Biochemist: The target is a bacterial four helix bundle protein, with this sequence: MGDSSFRDLKVWQRAIELSVAIYRMTGAFPREEMYGLTAQLRRADVSIASNIAEGYGRMSAKEYTYFLGIARGSTLEVQTHLVIAKELGFADEANLQRTEGLAHEVGKMLWAMLNKL

The starting minibinder, 86 residues long, is: MSLEEITEEARLLAEENRDLADSPEKQEYFVLDFVIAVKLSMGEDEDVRELVKRYLEVVKKVDPKVAEVLSKYSVDEIVEKVRKIQ

Where do they meet?

Structural biologist: Every structure and binding effect here is predicted, and none is measured. Binder helix 2 lies along target Q40, R43, I70, G73 and E77. Helix 4 reaches target I84, E87 and L88, while helix 5 covers target L76, Q79, T80 and V83.

Biochemist: What does L70F do in binder helix 4?

Structural biologist: It is predicted to strengthen binding. Leucine only grazes target I84, whereas phenylalanine rests against it, probably filling spare hydrophobic space. Elsewhere, binder K65 gains a salt bridge to target E33, though binder D33 and D63 lose hydrogen bonds. This candidate becomes the running best.

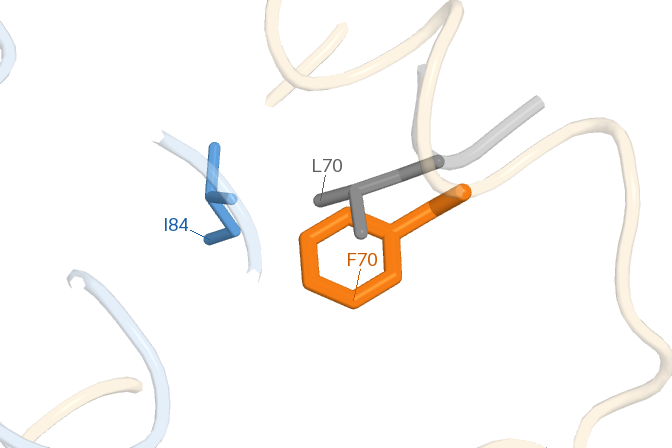
Binder edit L70F beside target I84, with the old side chain gray, the new one orange and target residues blue. In every panel, a dashed line is a polar contact in that particular model; the text follows the consensus of the predictions, so the two can differ.

Biochemist: And E5M, in helix 1?

Structural biologist: Predicted binding is essentially unchanged. Methionine lies against target Y66, which glutamate hardly reaches. Its greasy chain suits an aromatic neighbor, but the contact seems to add little, so E5 stays.

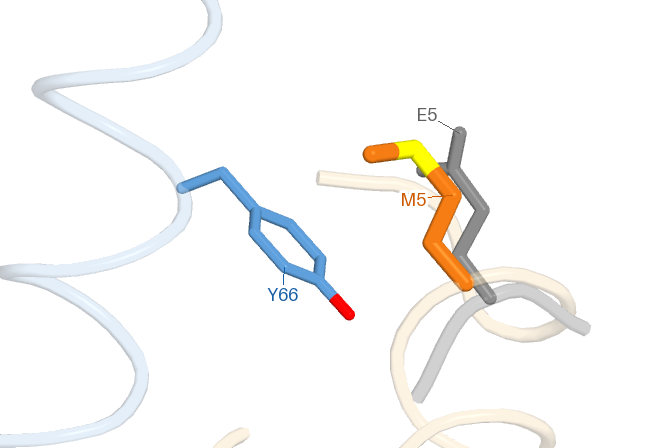
Binder edit E5M with target Y66.

Biochemist: What about Q86N, at the binder's C terminus?

Structural biologist: That is expected to reduce affinity. Both amides hydrogen bond to target R72 and touch L76. However, neighboring binder I85 loses its backbone hydrogen bond to target Q79 and its packing against V83. Perhaps the shorter asparagine holds its partners only by pulling the chain end out of place. Q86 is kept.

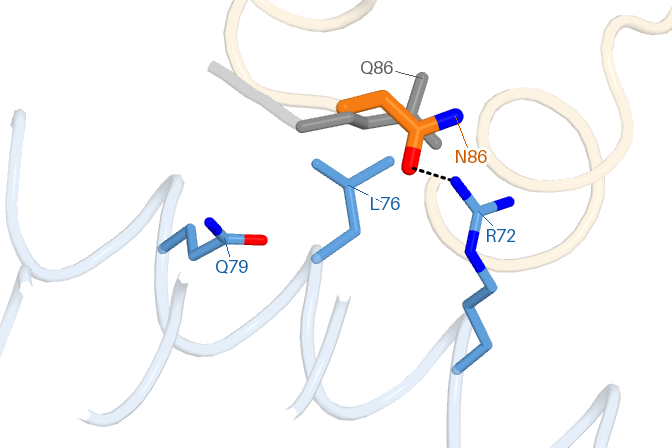
Binder edit Q86N with target R72, L76 and Q79.

Biochemist: How does F70V fare, back in helix 4?

Structural biologist: Predicted binding is reduced. Valine still contacts target I84, but presumably buries less surface than the ring. Binder D33 and D63 recover hydrogen bonds, while the salt bridge from binder K65 to target E33 disappears. The running best retains F70.

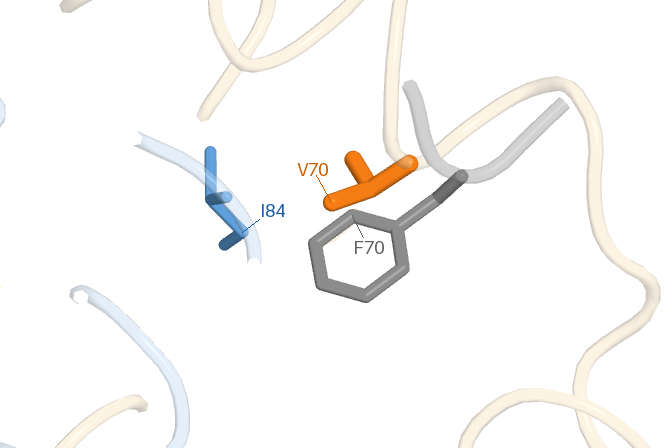
Binder edit F70V with target I84.

Biochemist: Suppose the same helix carries K65N?

Structural biologist: Affinity is expected to stay about level. The salt bridge to target E33 becomes a hydrogen bond, and asparagine also touches target L88 and F90. Those contacts may offset the lost charge pairing. Lysine remains.

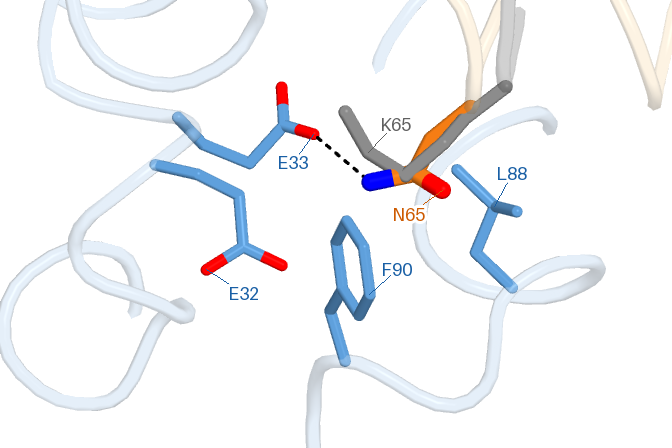
Binder edit K65N with target E32, E33, L88 and F90.

Biochemist: What comes of D19I, in the loop after helix 1?

Structural biologist: It makes little difference to predicted binding. Aspartate has no stable partner on the target, and isoleucine finds target Y35. A hydrophobic contact on this flank apparently counts for little, and the edit is left behind.

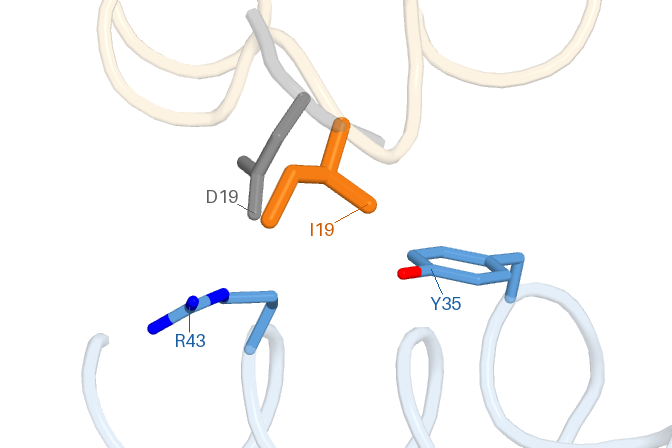
Binder edit D19I with target Y35 and R43.

Biochemist: And F34Y, in helix 2?

Structural biologist: It is predicted to weaken binding sharply. Phenylalanine sits against target I70 and E77, while tyrosine keeps only I70. The hydrogen bond from binder E9 to target Y66 also goes. The added hydroxyl needs both room and a polar partner, and it may find neither here. F34 stays.

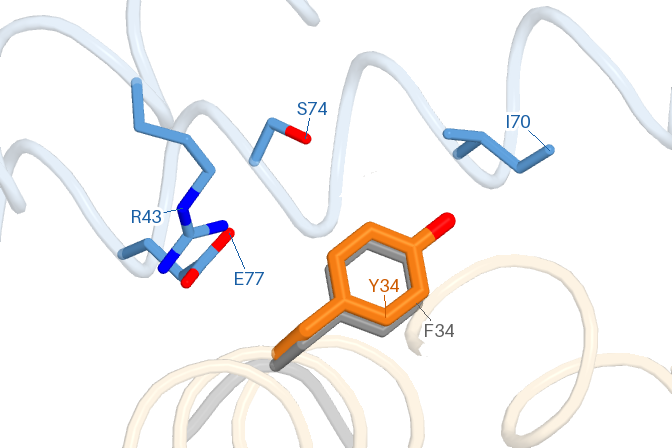
Binder edit F34Y with target R43, I70, S74 and E77.

Biochemist: What happens with V82A, in helix 5?

Structural biologist: The candidate is expected to lose affinity. Valine packs against target L76, but alanine can scarcely reach it. That probably leaves a hydrophobic surface poorly covered, and a new hydrogen bond from binder S41 to the backbone of target G73 does not compensate. We keep valine.

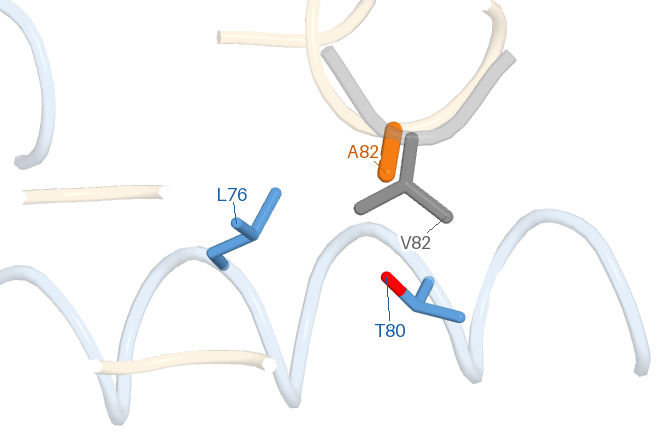
Binder edit V82A with target L76 and T80.

Biochemist: How about S41H, in helix 2?

Structural biologist: Predicted binding is greatly reduced. Serine nestles against target R72 and L76, with a backbone hydrogen bond to R72. Histidine still bonds to R72, but trades L76 for target G73. Distant polar links from binder E9, K65 and Y73 break, suggesting that the ring is too bulky and shifts the whole binder. The edit is dropped.

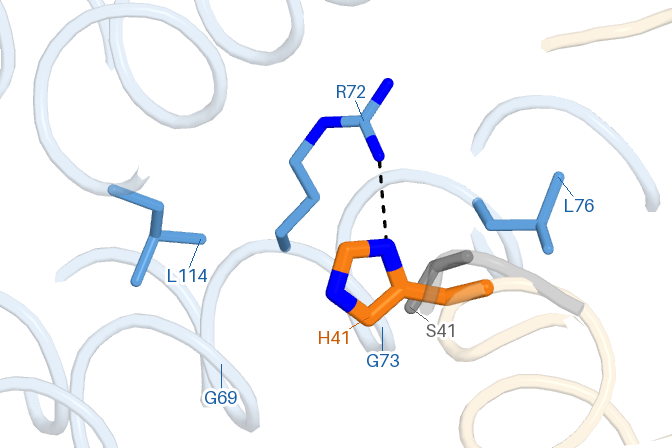
Binder edit S41H with target G69, R72, G73, L76 and L114.

Biochemist: What does I85L do in helix 5?

Structural biologist: It is expected to enhance affinity. Both isomers contact target L76, Q79, T80 and V83 and make a backbone hydrogen bond to Q79, so the contacts do not explain the gain. Leucine branches farther from the backbone and is more comfortable in a helix, which may improve the fit. The running best now carries L70F/I85L.

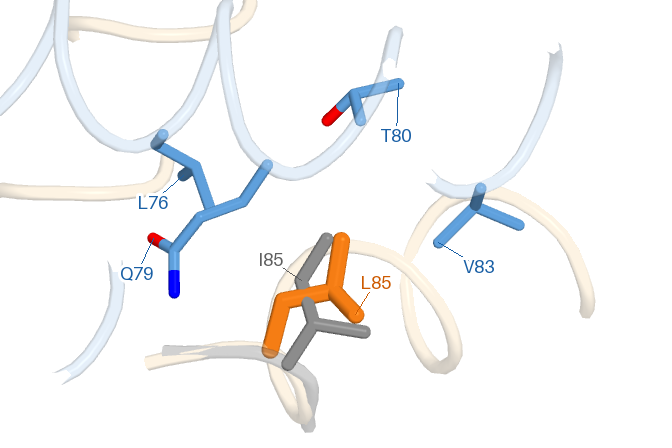
Binder edit I85L with target L76, Q79, T80 and V83.

Biochemist: And binder D33E, in helix 2?

Structural biologist: Predicted binding hardly moves. The longer glutamate forms a salt bridge with target R43 and keeps the hydrogen bond to target H81. It also remains near the negative charge of target E77, which may limit any benefit. Aspartate is retained.

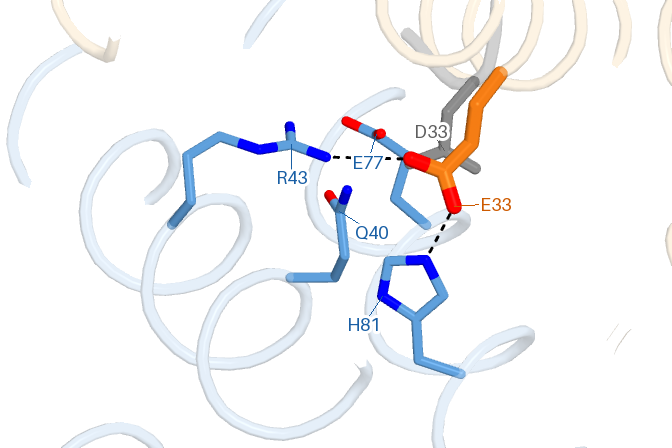
Binder edit D33E with target Q40, R43, E77 and H81.

Biochemist: What if the binder takes L85H?

Structural biologist: A large drop in affinity is predicted. Of leucine's packing partners, histidine keeps only target Q79, giving up L76, T80 and V83 along with the backbone hydrogen bond. Binder Q86 also loses its hydrogen bond to target R72. A polar ring seems a poor match for this largely nonpolar patch, so leucine stays.

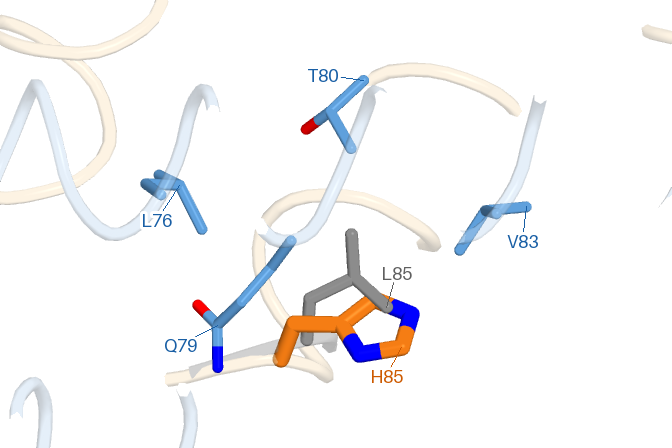
Binder edit L85H with target L76, Q79, T80 and V83.

Biochemist: And L85F at the same position?

Structural biologist: That too is predicted to weaken binding severely. Phenylalanine reaches target Q79, T80 and V83, but loses L76 and the backbone bond to Q79. Hydrophobicity alone is evidently not enough. Both rings lose L76, suggesting that this patch suits a branched aliphatic shape. L85 remains in the running best.

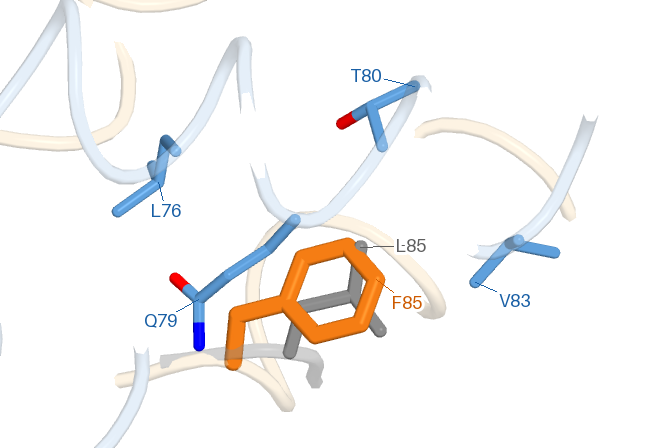
Binder edit L85F with target L76, Q79, T80 and V83.

Biochemist: What about L20W, in the loop before helix 2?

Structural biologist: Expected affinity is much the same. Leucine touches target R43, and tryptophan spreads onto A39 and Q40 as well. The loop seems to have room for a large ring without profiting from it. The edit is not carried forward.

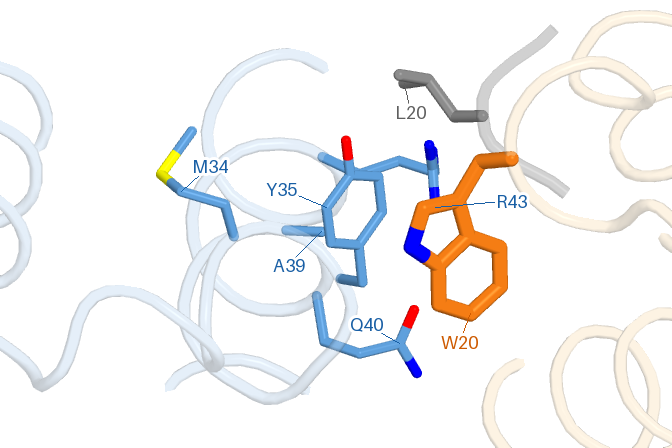
Binder edit L20W with target M34, Y35, A39, Q40 and R43.

Biochemist: How does S41A turn out in helix 2?

Structural biologist: Predicted binding is improved. Alanine preserves the packing and backbone hydrogen bond with target R72, and adds contact with L76, which serine lacks in the running best. Next door, binder M42 now settles against target G69 and L114. A small, helix-favoring residue with no hydroxyl to bury probably lets the helices sit closer. S41A joins L70F/I85L in the running best.

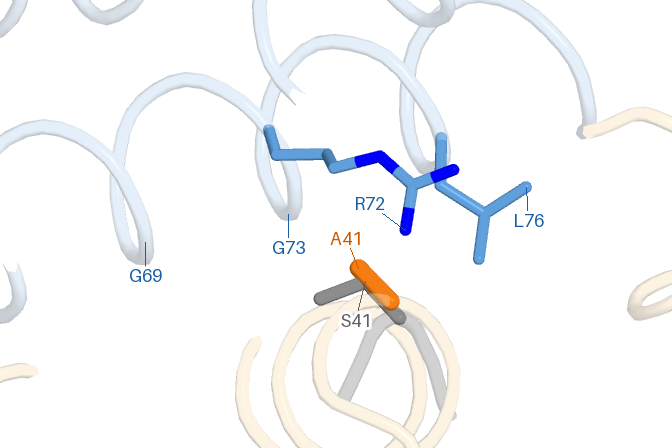
Binder edit S41A with target G69, R72, G73 and L76.

Biochemist: And A37F, one turn earlier?

Structural biologist: It is expected to reduce affinity. Alanine touches target E77, and phenylalanine extends to G73, L76 and T80 too. Yet binder D33 loses its hydrogen bond to target H81, F34 leaves target E77, and L20 leaves target R43. The ring likely makes its contacts by displacing its neighbors. A37 is kept.

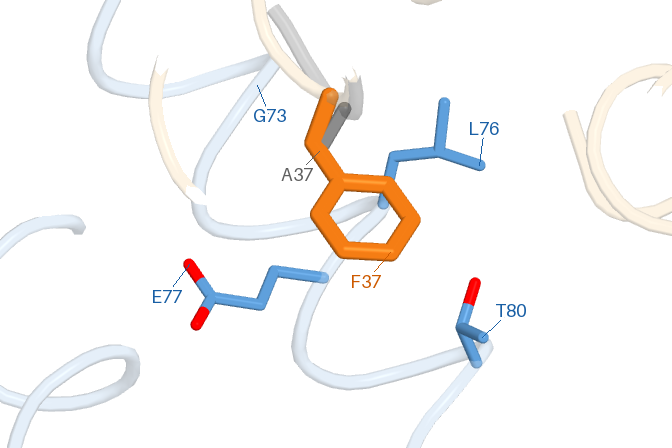
Binder edit A37F with target G73, L76, E77 and T80.

Biochemist: What does D47G do, in a loop beyond helix 2?

Structural biologist: No real change in binding is predicted. Neither residue holds a lasting contact with the target, so removing the charge and loosening the backbone seem to matter little. The running best stands.

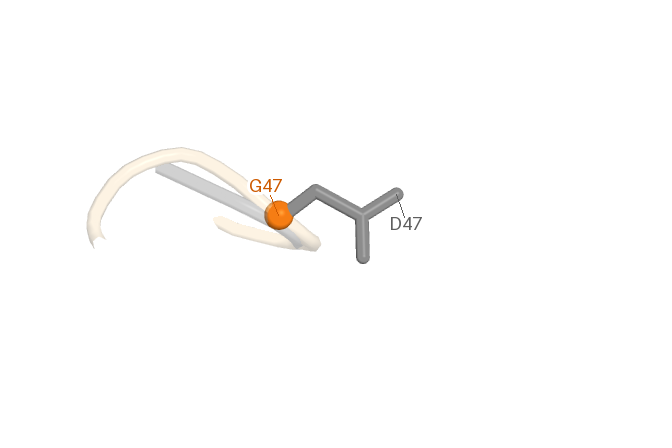
Binder edit D47G, with no target residue close enough to be drawn.

Biochemist: And A41L, in helix 2?

Structural biologist: Predicted binding is far weaker. Leucine still touches target R72 and L76, but the backbone hydrogen bond to R72 is gone. Binder A37 parts from target E77, and binder E9 from target Y66. As with histidine, the likely problem is bulk where the helices need to approach closely. Alanine stays.

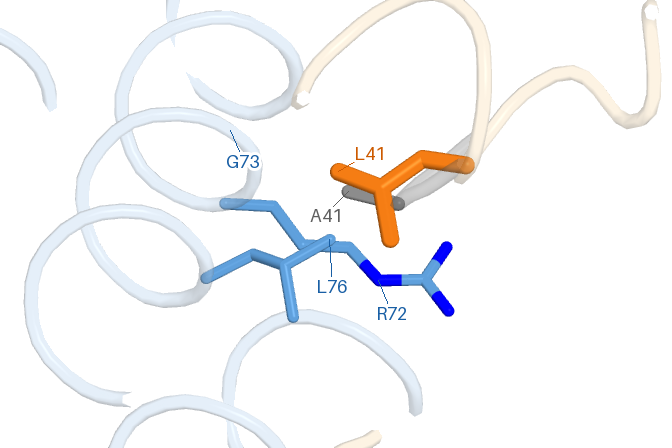
Binder edit A41L with target R72, G73 and L76.

Biochemist: Which design is best overall?

Structural biologist: The one carrying S41A/L70F/I85L. It is predicted to bind far more strongly than the starting design, and its interface is modelled with confidence. Its sequence is: MSLEEITEEARLLAEENRDLADSPEKQEYFVLDFVIAVKLAMGEDEDVRELVKRYLEVVKKVDPKVAEVFSKYSVDEIVEKVRKLQ

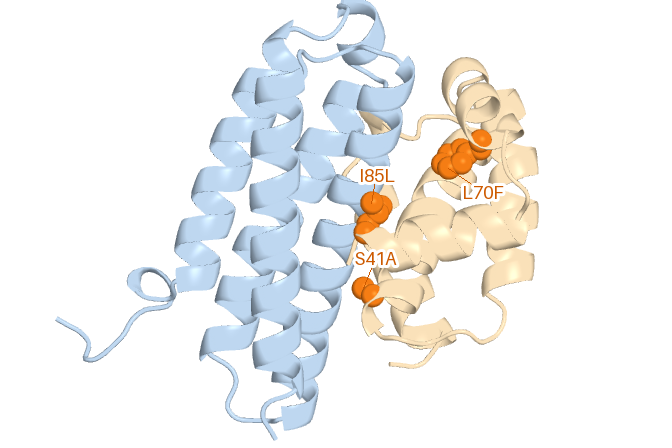
The final complex, with the target pale blue, the binder pale orange and the side chains that differ from the start as orange spheres.

Biochemist: So what does this target want from a binder?

Structural biologist: The predictions favor nonpolar side chains of well-matched size. Along helix 2, that means F34 against target I70 and E77, and small alanines at 37 and 41, facing target E77, R72 and L76. Helix 4 does best with the larger F70 against target I84. In helix 5, V82 covers target L76, and L85 fits the patch of target L76, Q79, T80 and V83. Beside them, Q86 has the length to reach target R72 without disturbing its neighbor.

The predictions argue against bulk at binder positions 37 and 41, a hydroxyl on the ring at 34, rings at 85, and shorter side chains at 70, 82 or 86. Extra hydrophobic contact at 5, 19 or 20 brings no clear predicted gain, nor do the polar swaps at 33 and 65. A new contact is worth judging by what it displaces as well as by what it adds.